# Fitting a minibinder to an acidic, aromatic surface

The site on this bacterial DUF4253 domain-containing protein poses a mixed chemical problem. Aspartates and glutamates, which are costly to bury without polar partners, lie beside tyrosine and tryptophan rings that offer nonpolar surface. A binder has to accommodate both.

Target sequence: MGADSSFRVVIDPNVVFEGLTKQGGAAGLVIDAPIQSRALEMEDIKSILSEQLDKSVRDYSTRDFGRDKYFDAVSVIVSEELARSQLEKIRKVLPAGALAFIGTTRNLSNEEVNGHELVVILSKDKFDILRAAASDGINYDLTTEKIIEKLKAWDRDLELDIWQAESDTIQMKVQSLPGDLQAFGEEIYEFCPDIVDQGSGDVEDILEYLKSEKAIYLWWD

Starting minibinder: MTPEEKIREAELETAIPRLAKMLAGIEANLPYLSEKKQRKPRTMHALLKKIYDRYKAELAALR

This is the structural model for those sequences.
């Protein structure tokens, strides 16, 4: 996927006229500093989402149980049926410095949300997806940062695509399979027992999903 | 059938009964989970069911 690094540059007239002026053009205004690569702003993201999805842009609302709001994020509600395709559509047009993922897929608050949250955050660090979602496994003493540490280790060999995250759930694709599937299955079970114990009771269903879909689905109850 | 297709047929013939067993295991466990705790296993069941159905269709197409 080739990220388009272009973004709109807006020059604040008060800032420009207070010290960045030098000779140029009919107006006599010249921008002293380069403006070609100014920081991506959330308004740029909102414009992309509005143009691409024809849906109201809202604040990122995945705030389970009193957790702090992530200020560099917005969301759009998309249909469950189209969530993955609309995520991929947005990812193809987002500039560098923005990441998209699916947030809430269930009604976890008093707000009745019909659909899935398509979230965009301003970041170049894919593990910030987990920080934004505040994903954790509190019953297992797994903080967000401990989960990130484990996933960074997996990422070295598997090349993780974290495409969905919420307070207690993470869904990922991988580019490569682990070299030793049985050892990996034991590692997953130790790290995330609920996906086995609340599933079939056999880690082989996790390994079959991994082999068939190049995907890992984690949750902590 | 090509040699590649014969290999795939054998893979599917192994995987399909394994997936059926996994689906049945999740189904058998669901009544023992609270309604809240059922949501994620039901999601995993749906994901595995899609794989199972795809494998059955693929096997039928080889034959």

All structures and binding outcomes here were predicted computationally, not measured. The 63-residue binder faced the site with two helices, and every residue numbered above 100 belongs to the target. Each step was compared with its parent, the best design up to that point.

## Along the acidic helix

Step 1 combined Arg18Ala with Arg54Val and ranked far lower. In the parent, these arginines formed salt bridges with the target's Glu204 and Glu213, respectively. The variant could not be placed reliably, but losing both charge pairs was a plausible cause.

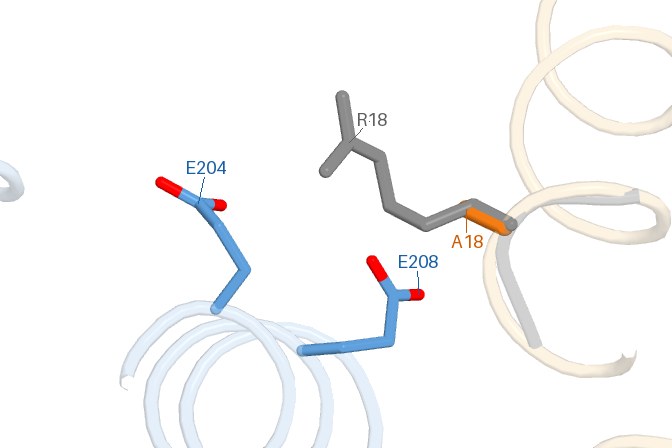
Arg18Ala overlaid on the parent's pose near Glu204 and Glu208, with the old side chain gray, the new one orange and target residues blue. Each close-up shows one of several predicted models, with close polar atoms joined by dashes; only those that persist from model to model count as bonds in the text.

Step 2, Leu48Arg with Arg54Lys, was predicted to be very harmful. Leu48 had rested against Asp205, while Arg54 had reached Ser212 and Glu213. An arginine may have been too long or too charged for position 48, although no dependable pose emerged to show this.

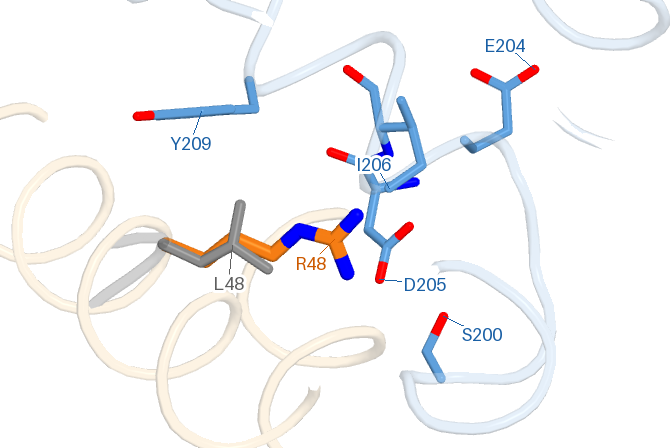
Leu48Arg overlaid on the parent's pose near Ser200, Asp205, Ile206 and Tyr209.

In step 3, Lys40Leu and Tyr55Lys lowered predicted affinity. Lys40 had paired with Asp168 and leaned on Trp219, and Tyr55 had hydrogen-bonded to Glu208 and Ser212. The new placement was uncertain, and either change could have been responsible.

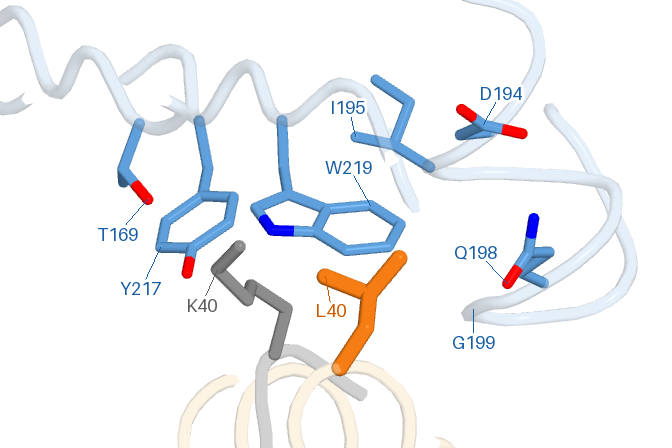
Lys40Leu beside Ile195, Gln198, Tyr217 and Trp219.

Step 4 paired Arg18His with Ile51Arg and ranked much lower. Histidine is shorter than arginine and mostly neutral, so it was probably a poorer partner for Glu204. Arg51 introduced a long, charged group where isoleucine had fitted against Tyr209, Ser212 and Glu213. Again, the new contacts could not be trusted.

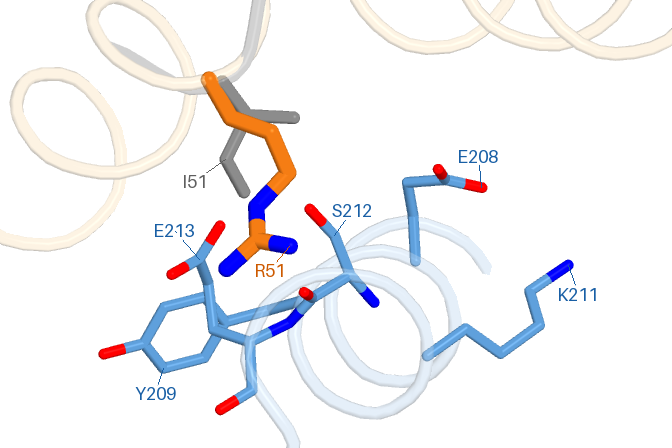
Ile51Arg overlaid on the parent's pose near Glu208, Tyr209, Ser212 and Glu213.

Step 5, Ile51Val with Arg54Lys, ranked far higher and became the parent. Val51 kept the contacts with Tyr209 and Ser212 but touched Glu208 instead of Glu213. Lys54 retained the Glu213 salt bridge without the hydrogen bond to Ser212, and Ala15 now met Glu208. The smaller side chains may have let the helices settle together better, though neither change was tested alone.

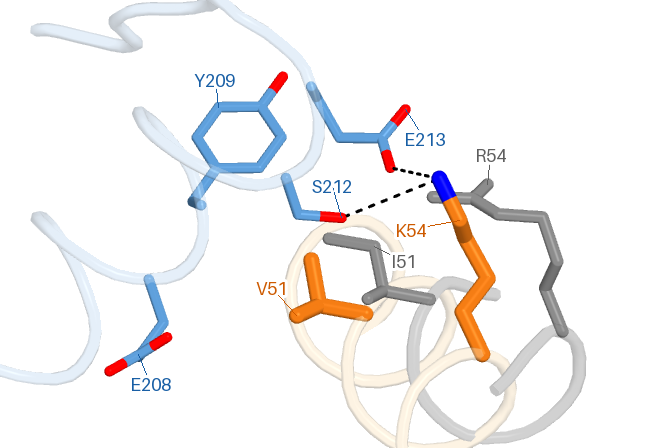
Ile51Val and Arg54Lys beside Glu208, Tyr209, Ser212 and Glu213.

With Lys54Ala alone, step 6 had much lower predicted affinity. Alanine made no lasting contact with the target, so the Glu213 salt bridge vanished, as did distant contacts such as that between Ala15 and Glu208. The charge pair probably helped hold the whole binder in position.

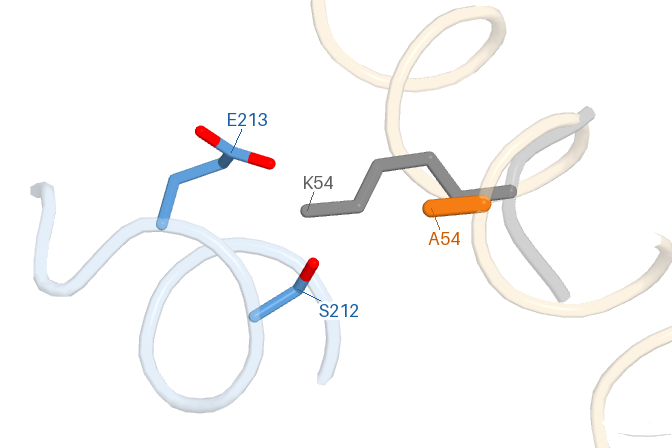
Lys54Ala near Ser212 and Glu213.

## The middle of the interface and its flanks

Step 7 introduced Lys21Ala and Leu47Tyr, a pair predicted to be harmful. Lys21 had only grazed Ser200, and alanine lost that touch. Tyr47 kept leucine's contacts with Tyr209 and Tyr217 and added a hydrogen bond to Gln171. Elsewhere, Arg18 traded Asp205 for Glu204 as a salt-bridge partner, and Arg39 lost Thr105 and Glu166. The local contacts did not explain the decline.

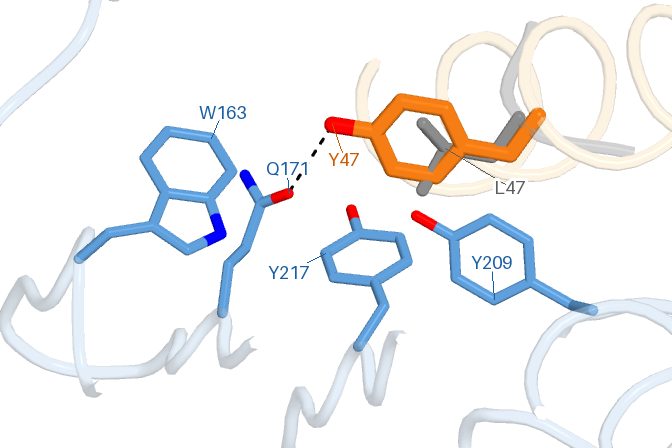
Leu47Tyr among Trp163, Gln171, Tyr209 and Tyr217.

Step 8, Arg18Lys with Met22Phe, ranked lower. The parent's Arg18 bridged both Asp205 and Glu208, whereas lysine paired only with Glu204. Phe22 lay against Asp202 and Asp205, where methionine had touched Gly201 and Asp205. Either the loss of arginine's broad charged head or a bulky ring among acids could have accounted for the result.

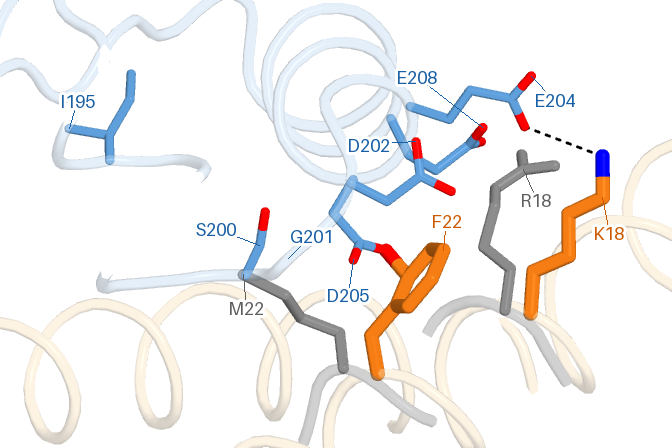
Met22Phe and Arg18Lys near Gly201, Asp202, Glu204, Asp205 and Glu208.

Met22Glu, the sole change in step 9, lowered predicted affinity. Glutamate found no stable partner in place of Gly201 and Asp205, and the binder adopted a different pose. Repulsion from the target's acids was a likely reason.

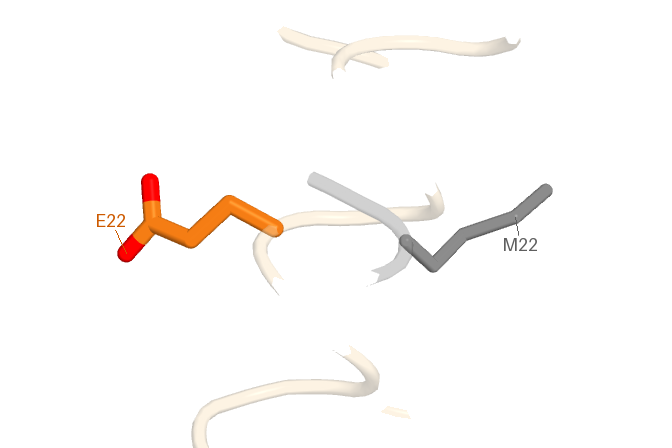
Met22Glu with the parent overlaid on the new pose and no target residue near enough to draw.

Step 10 brought Lys36Trp and Tyr55Lys and ranked far lower. Lys36 had made no regular contact, and tryptophan merely brushed Asp221. Tyr55 had covered Glu208 and Ser212 and hydrogen-bonded to the former, while lysine scarcely reached Glu208. As in step 3, a positive charge seemed a poor substitute for the ring, though both steps involved a second change.

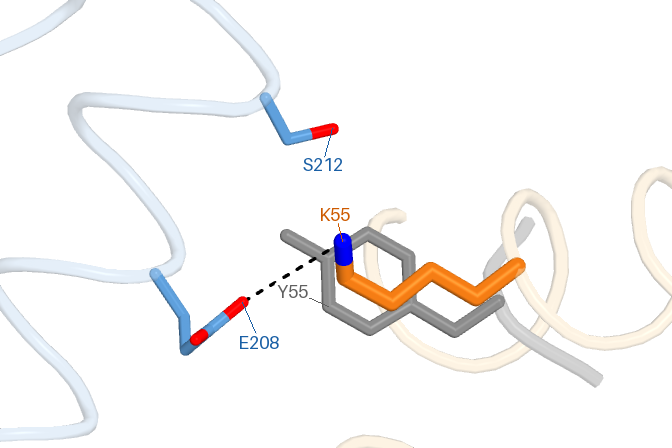
Tyr55Lys beside Glu208 and Ser212.

## The aromatic patch

Step 11, Arg39Tyr with Lys40Met, was predicted to be helpful, and both changes were carried forward. Arg39 had paired with Glu166 and Asp168 but sat close to the like-charged Arg106. Tyrosine lay against Arg106 and Trp219 and hydrogen-bonded to Tyr217. As the pose shifted, Met40 gave up lysine's Asp168 salt bridge and spread across Ile195, Gln198, Gly199, Tyr217 and Trp219. Broader packing, relief of repulsion or both may have outweighed the lost charge pairs.

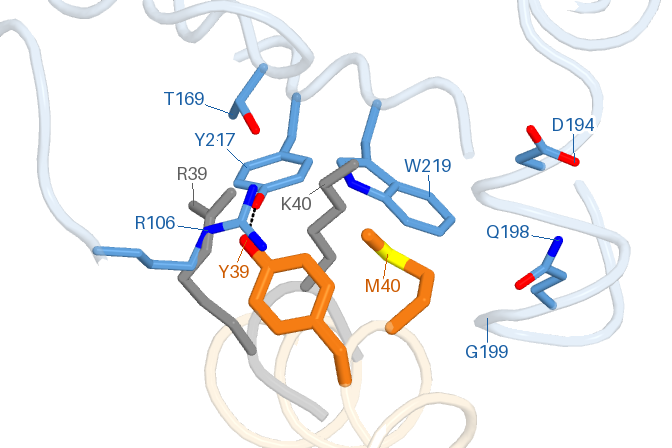
Lys40Met and Arg39Tyr near Arg106, Gln198, Gly199, Tyr217 and Trp219.

In step 12, Met40Lys and Tyr55Asp sent predicted affinity far lower. Lys40 returned to Asp168 and kept Trp219, but lost methionine's other contacts. Asp55 put a negative charge beside Glu208 where tyrosine had offered a hydrogen bond, which probably added to the cost.

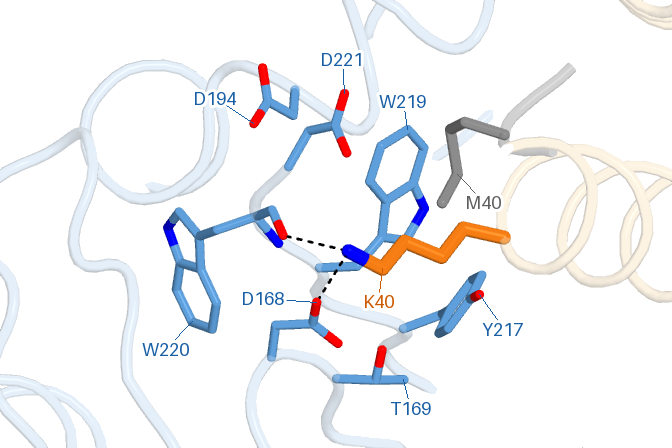
Met40Lys near Asp168, Tyr217, Trp219 and Trp220.

Step 13 combined Met40Ile with Leu47Arg and was predicted to be very harmful. Of methionine's partners, the shorter, branched isoleucine reached only Gln198 and Trp219. Arg47 stayed against Tyr209 and Tyr217 and added a hydrogen bond to Tyr209. Thinner packing at position 40 and partial burial of a charge at 47 were both possible causes.

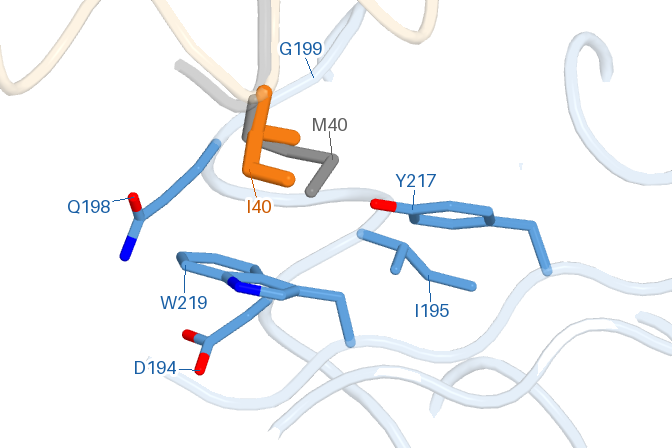
Met40Ile beside Ile195, Gln198, Gly199, Tyr217 and Trp219.

## Around the target's Ser200 and Arg106

Step 14, Met22Ser alone, ranked higher and became the parent. Methionine had rested on Ser200 and Asp205, whereas serine hydrogen-bonded to Asp205 and the backbone of Ser200. Arg18, Leu19 and Ile26 gained contacts, although Tyr39 lost Tyr217 and Trp219. A small side chain may have let the binder's first helix sit more snugly.

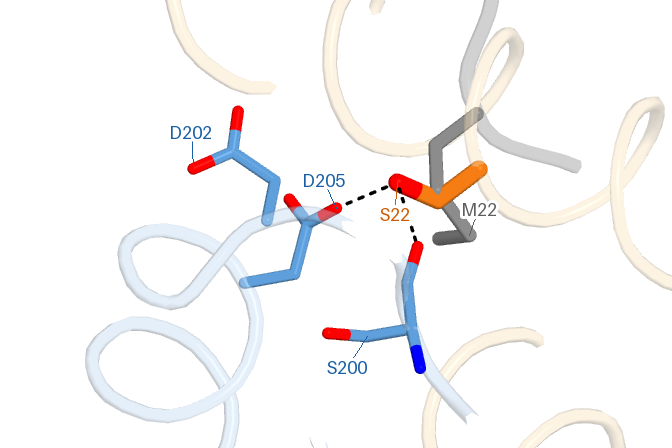
Met22Ser beside Ser200, Asp202 and Asp205.

Tyr39Ala, in step 15, was predicted to be harmless but brought no gain, so the parent stayed. Tyrosine had hydrogen-bonded to Thr105 and leaned on Arg106, while alanine only skimmed Arg106. The ring thus appeared dispensable in this parent, hinting that step 11 owed more to gaining Met40 or removing Arg39.

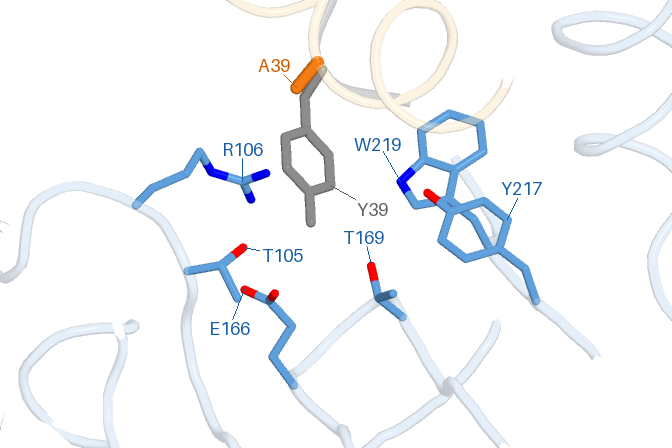
Tyr39Ala near Thr105, Arg106, Tyr217 and Trp219.

Step 16, Ser22Ala with Thr43Ser, ranked about level with the parent and was not kept. Ala22 touched Ser200 without serine's hydrogen bonds, and Ser43 preserved threonine's contact with Tyr217. This suggested that small size mattered more than hydrogen bonding at position 22.

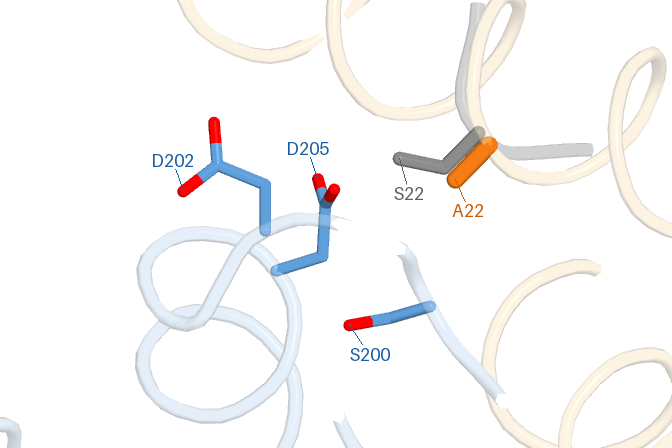
Ser22Ala beside Ser200, Asp202 and Asp205.

## The interface as a whole

The best design came from step 14 and ranked far higher than the start. It carried Met22Ser, Arg39Tyr, Lys40Met, Ile51Val and Arg54Lys.

Final sequence: MTPEEKIREAELETAIPRLAKSLAGIEANLPYLSEKKQYMPRTMHALLKKVYDKYKAELAALR

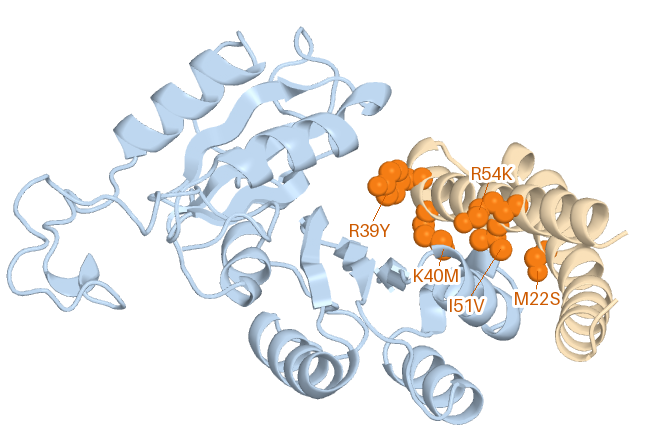
The final complex, with the target pale blue, the binder pale orange and side chains that differ from the start shown as orange spheres.

The predictions favored positive charges where they could pair with the target's acids, most clearly Lys54 with Glu213, and probably Arg18 with Asp205 and Glu208. For packing, they favored a flexible, nonpolar Met40 over Tyr217 and Trp219, Leu47 against the target's tyrosines, a compact Val51, and Tyr55 with its ring and hydroxyl at Glu208. These packing preferences came from paired changes and were therefore less certain. Met44, never varied, and Leu48 filled out that face. Position 22 did best with a small residue, while position 39 tolerated alanine and 43 appeared to accept serine.

The predictions argued against removing the charge at 54 or placing an acid at 22. With less certainty, they also disfavored a bulky ring at 22, charged replacements for Tyr55, and arginine at the packing positions 47, 48 and 51, even on so acidic a target.